The starting design was an 89-residue minibinder that lay against its target, an LpdD-like chaperone-like domain-containing protein from Methanosarcinaceae, with one strand and one helix.

Target sequence: MIQITRKVGRAELILDAKKLGNDYLLTLMGGKEHAGAVAVGVFDEKSQRASSSVISLPGHREEQIALQGARHVSKATRQTTVFIVGIHLDDITPEEIRDTISVSDEMVKSFITFYERSNNTVGEKK

Starting design: MSELREVEREVERKIKEAEELIRELEGIKFIVLPLEFKYGGEQLSIRFTKEVKNDEESIEEVRKFYKVAGEVILEDIKKLKKKEEEKKQ

Computed backbone of the complex, before any changes:
Amino acid sequence: MIQITRKVGRAELILDAKKLGNDYLLTLMGGKEHAGAVAVGVFDEKSQRASSSVISLPGHREEQIALQGARHVSKATRQTTVFIVGIHLDDITPEEIRDTISVSDEMVKSFITFYERSNNTVGEKK
Amino acid sequence: MSELREVEREVERKIKEAEELIRELEGIKFIVLPLEFKYGGEQLSIRFTKEVKNDEESIEEVRKFYKVAGEVILEDIKKLKKKEEEKKQ
Repeated sequence: MIQITRKVGRAELILDAKKLGNDYLLTLMGGKEHAGAVAVGVFDEKSQRASSSVISLPGHREEQIALQGARHVSKATRQTTVFIVGIHLDDITPEEIRDTISVSDEMVKSFITFYERSNNTVGEKK
Repeated sequence: MSELREVEREVERKIKEAEELIRELEGIKFIVLPLEFKYGGEQLSIRFTKEVKNDEESIEEVRKFYKVAGEVILEDIKKLKKKEEEKKQ
């Protein structure tokens, strides 16, 4: 299990990642914790491509984060990824929305970098 | 430049701390390994939970995880510095 935290202004974003068998469960939460969007990323070994699907509850901002993140993580890990995103800040400004999306994308990339560099030699079978 | 040295120094400190802990373990344990850094009023943190025991494999794996975590934090700090420079222009 790995947890990445970024505090930017009043926003504190927490990305948790754990293995679920061979698959991955990621959650990204900020402000009032909730399940805003749930995405599943899959990797196709034959095509070497990842794709994702998302189910959104009311609200559209988490949908993009969840959809893209699940696909990127599945591409990097070659495994199924479940990615749950819930970000809510009262009276969020347009600048805060942009920063939140940007930092969320950075945090997913940070996880992928951590996974690739730590698991290329160790995360393979023992 | 000074952030690079600060991150590297902190990573080395955390590695030595973790190695000392692992060398005293009996049996298999789950331990939490944090790396935290502050820059410009922002906090950057990576925590990982690892199953370890008193052997060289566990020590080497923890050393690798901390070094990678440090690299990730440093990249984030560099992005924050770039944003600060752009705002001053």

The binder's second strand paired with the target's first, through backbone hydrogen bonds from Gln43, Ser45, Arg47 and Thr49 to target Lys7, Thr5, Gln3 and Met1. Its second helix rested on a target helix, with Phe65, Val68 and Val72 covering the surface around target Phe114 and salt bridges lying alongside. All structures and binding outcomes described here were estimated by computation, and none was measured.

Following E61Y+F65P+D76E, the target was predicted to be bound less well than by the starting design, which remained the incumbent. Pro65 only grazed target Phe114 and Ser118, and proline tends to disrupt helices. Glu76 kept the salt bridge to target Arg6 and hydrogen-bonded to Ser110, but approached the like-charged Glu106. Tyr61 made no lasting contact.

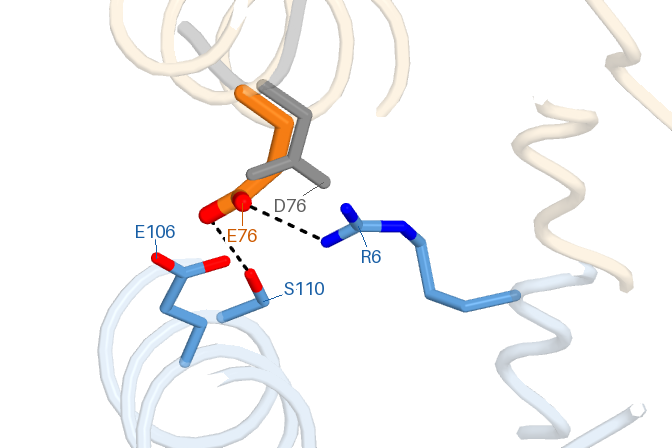
D76E beside target Arg6, Glu106 and Ser110, with the old side chain gray, the new one orange and target residues blue. These views use one predicted model apiece and draw its polar contacts as dashes; the text goes by what most predictions agree on, which may be fewer bonds.

Variant R47T+K67R had higher predicted affinity and became the incumbent. Thr47 kept the backbone hydrogen bond to target Gln3 but lost arginine's additional one, while Arg67 stayed clear of the target. Threonine favors strands and may have steadied the pairing, although neither replacement was tested alone.

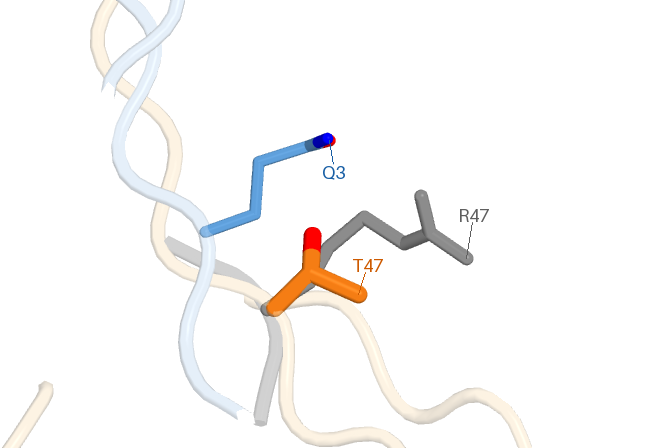
R47T beside target Gln3.

Modelled binding rose with Q43Y+E60R+K79V, and all three replacements were carried forward. Tyr43 packed against target Thr5, where glutamine had made a backbone bond to Lys7. Val79 brushed target Glu106, and Arg60 made no steady contact. Added packing could have helped, but the credit could not be divided.

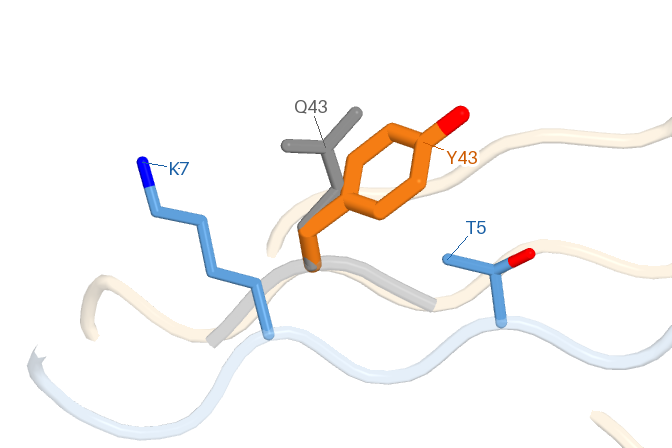
Q43Y beside target Thr5 and Lys7.

In the I46N+V68W+K83H variant, the predicted interaction was greatly weakened, and no reliable pose emerged. Asparagine put a polar group where Ile46 had met target Ile2, tryptophan probably crowded the space against Phe114 and Arg117, and histidine was poorly suited to keep the salt bridge to Glu106.

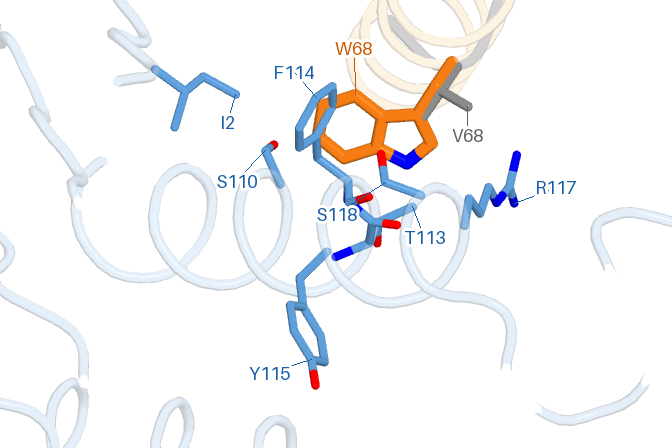
V68W laid onto the earlier design's pose, near target Thr113, Phe114 and Arg117.

Following L4K, the target was expected to be bound about as well as by the incumbent, which was retained. This position in the binder's first helix made no steady target contact with either side chain.

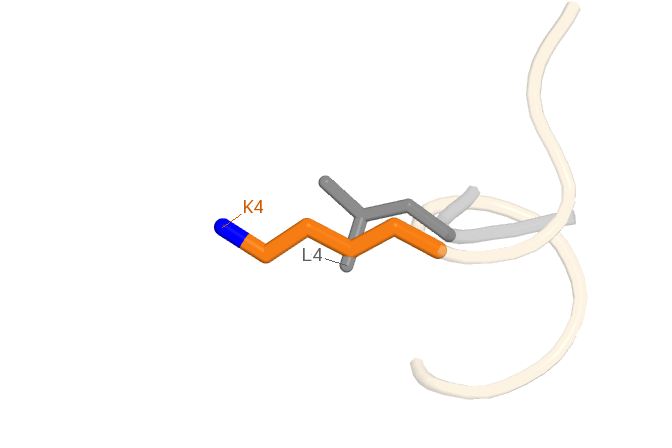
L4K, with no target residue close enough to draw.

Variant F65L+A69Y had much lower predicted affinity. Leu65 still packed on target Phe114, and Tyr69 pressed on it where alanine had scarcely reached. The contacts did not explain the loss, though a large ring at position 69 may have strained the fit between the helices.

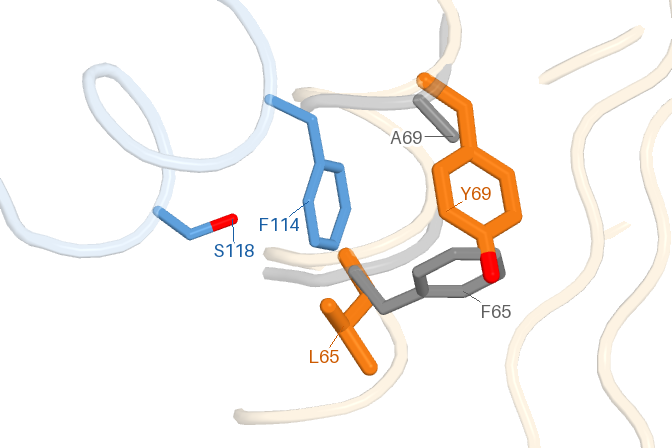
F65L+A69Y beside target Phe114 and Ser118.

Computed binding dropped sharply with Y43V+V72K+D76A, leaving no dependable pose. Lysine brought a charge to where Val72 had nestled against target Ser110, Thr113 and Phe114. Alanine could not reproduce the bonds from Asp76 to target Arg6 and Ser110, and valine removed the ring beside Thr5. Any of these could have contributed.

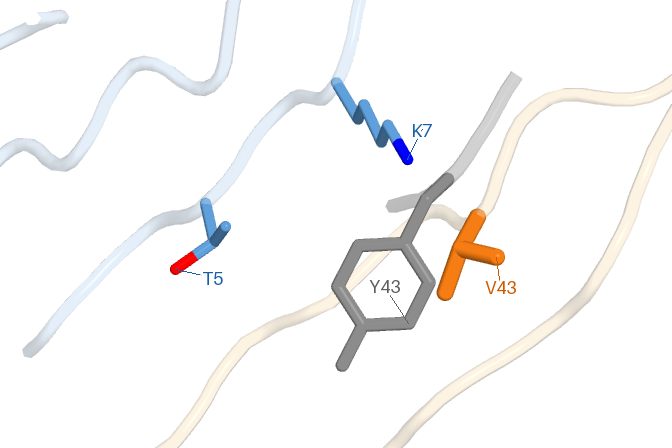
Y43V laid onto the earlier design's pose, near target Thr5 and Lys7.

In the F65W+R67I variant, the modelled interaction was severely weakened, and the binder could not be placed with confidence. Arg67 had made no steady contact, so the likelier cause was tryptophan overfilling the site of Phe65 against target Phe114.

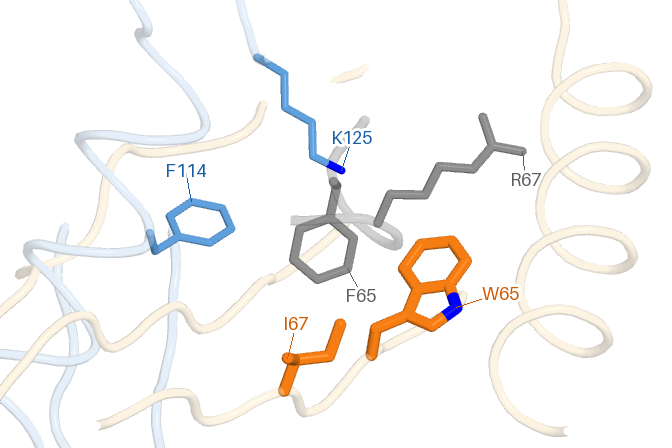
F65W+R67I laid onto the earlier design's pose, near target Phe114 and Lys125.

Following E71Y, predicted binding matched that of the incumbent, which stayed in place. Tyrosine exchanged the salt bridge to target Arg117 for packing on Arg117 and Thr113, and binder Glu75 also lost its bridge to that arginine. The ring apparently compensated for the lost charge pairs.

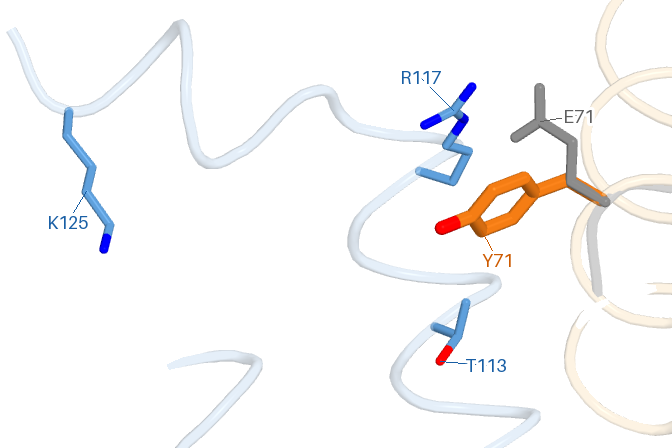
E71Y near target Thr113, Arg117 and Lys125.

Variant L44I+S45D+D76V had lower computed affinity. Ile44 added packing on target Ile4, and Asp45 kept the backbone bond to Thr5. Val76 still touched target Arg6 but lost the salt bridge and the hydrogen bond to Ser110. That loss was a plausible cause, as was aspartate's poor fit to strands.

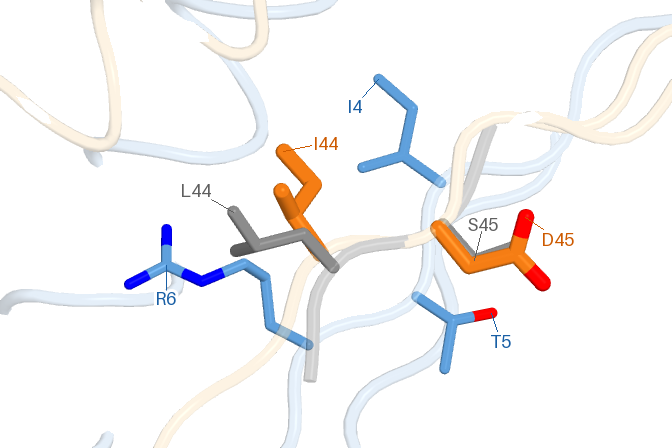
L44I+S45D beside target Ile4, Thr5 and Arg6.

Predicted binding fell steeply with S45H alone. Histidine kept the backbone bond to target Thr5 and even added packing against it, so the contacts offered no explanation. The position may simply have needed a small side chain.

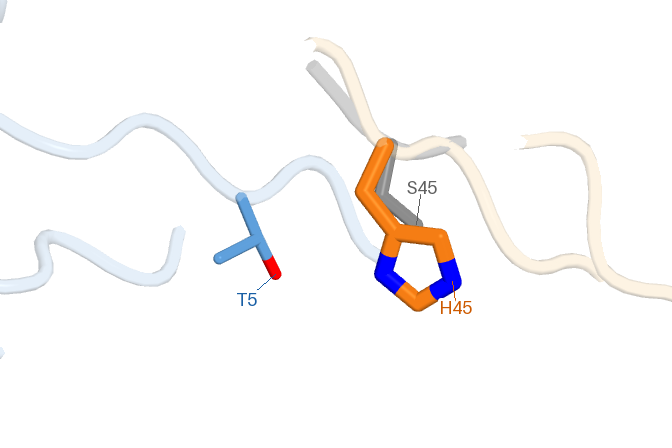
S45H beside target Thr5.

In the Y43Q+T47R+K64R variant, the predicted interaction was preserved, and the incumbent was kept. Gln43 touched the target strand only lightly, Arg47 held the backbone bond to Gln3, and Arg64, like lysine, hydrogen-bonded to the backbone of target Ser118. Two earlier replacements had been reversed without net cost, suggesting that neither was essential, unless Arg64 offset their loss.

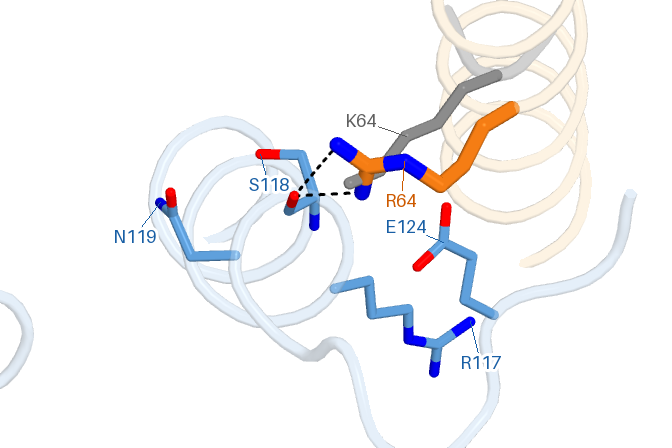
K64R near target Arg117, Ser118, Asn119 and Glu124.

Following S45R+E71K+V79I, the target was predicted to be bound far less well than by the incumbent. Arg45 gained a salt bridge to target Glu12 and Ile79 packed on Glu106, but Lys71 set a positive charge beside Arg117. Repulsion there, and another large residue at position 45, probably outweighed the new contacts.

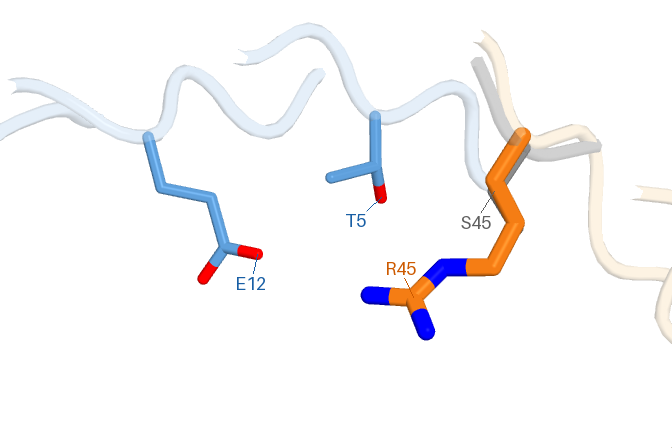
S45R beside target Thr5 and Glu12.

Variant I46F+V68Y+E75Y had far lower modelled affinity and no trustworthy pose. Rings replaced the compact side chains against target Ile2 and Phe114, probably overpacking the interface, while Tyr75 removed an acidic partner of target Arg117.

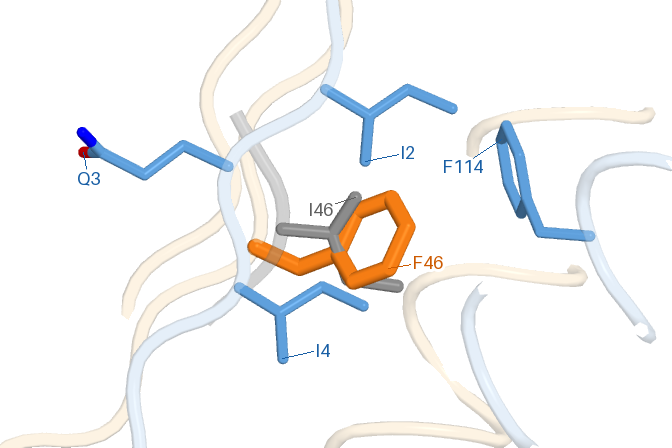
I46F near target Ile2, Gln3, Ile4 and Phe114.

Expected binding dropped heavily with D76K. Aspartate had paired with target Arg6 and hydrogen-bonded to Ser110. Lysine formed a salt bridge with target Glu106 instead, but lost both bonds and brought a like charge close to Arg6. This single replacement suggested that the new bridge was a poor substitute for aspartate's interactions.

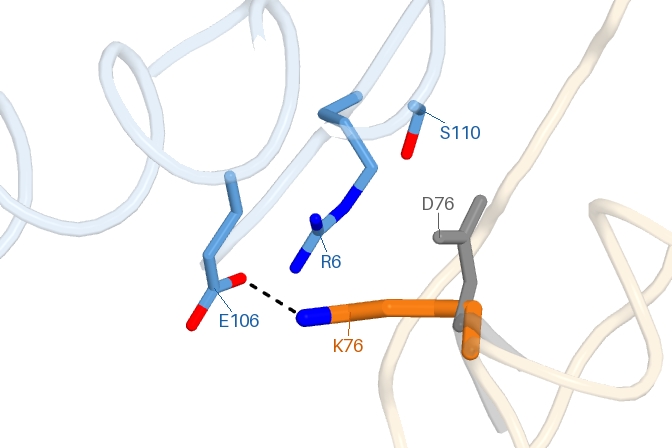
D76K near target Arg6, Glu106 and Ser110.

In the F48M variant, the predicted interaction was strengthened, and this design became the incumbent. Phenylalanine had packed on target Met1 and Ile2, whereas methionine packed only on Ile2. Farther along the strand, binder Glu42 gained a salt bridge to target Arg6, and Tyr43 gained packing on Lys7. The flexible side chain may have let the strands settle together better.

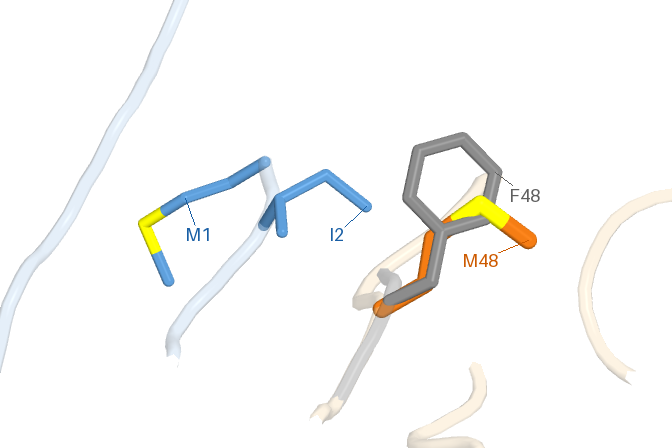
F48M beside target Met1 and Ile2.

Following Y43D+L44D+V72S, the target was predicted to be bound much more weakly, with no credible pose. Two adjacent aspartates replaced residues that had packed on target Thr5, Arg6 and Lys7, and may have destabilized the strand despite the positive charges opposite. Ser72 also offered less nonpolar surface to target Thr113 and Phe114.

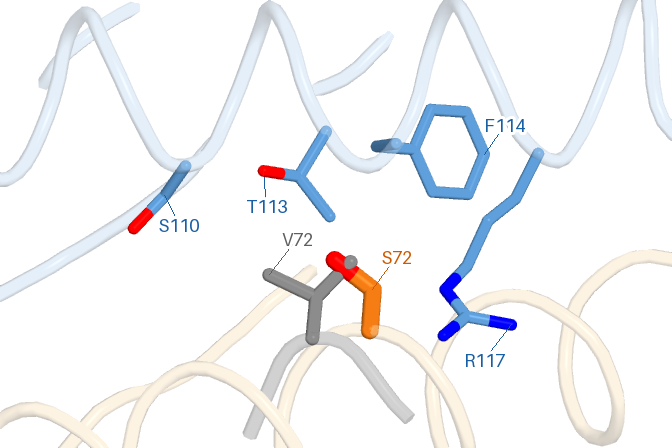
V72S near target Ser110, Thr113, Phe114 and Arg117.

Variant K64T had much lower predicted affinity and could not be positioned reliably. Lys64 had packed on target Ser118 and hydrogen-bonded to its backbone and to Thr121. Threonine was probably too short to reach this end of the target helix, consistent with the earlier tolerance of arginine.

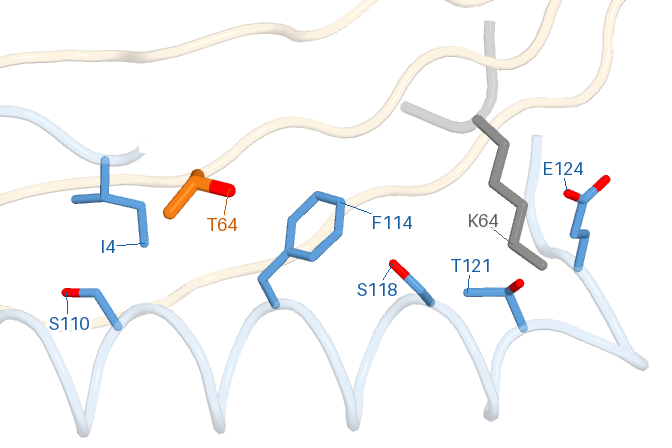
K64T laid onto the earlier design's pose, near target Ser118 and Thr121.

The best design overall carried Q43Y+R47T+F48M+E60R+K67R+K79V. It was predicted to bind far better than the starting design, through a confidently modelled interface.

Final design: MSELREVEREVERKIKEAEELIRELEGIKFIVLPLEFKYGGEYLSITMTKEVKNDEESIREVRKFYRVAGEVILEDIKVLKKKEEEKKQ

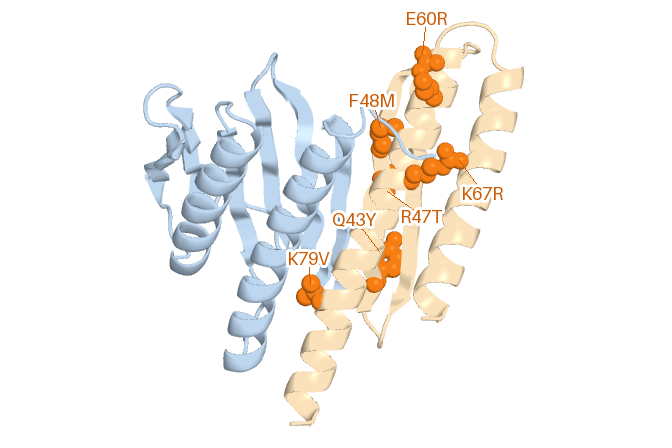
The final complex, with the target pale blue, the binder pale orange and side chains that differ from the start as orange spheres.

For this target, the predictions favored a binder strand paired with target Met1 to Lys7 through positions 43, 45, 47 and 49. They preferred a small serine at 45 and flexible methionine at 48, with nonpolar residues retained at 44 and 46. On the binder helix, they favored Phe65, Val68 and Val72 around target Phe114, although the evidence for these came only from combined replacements.

Around that core, the predictions favored a long, basic residue at 64 to reach target Ser118, aspartate at 76 near Ser110 and Arg6, and glutamate or tyrosine at 71 against Arg117. Glu42, Glu75 and Lys83 supplied further salt bridges, to target Arg6, Arg117 and Glu106 respectively. The features to avoid were bulk at 45, a short side chain at 64 and positive charge at 76, and, less certainly, positive charge at 71 and enlarged or polar residues in the nonpolar core.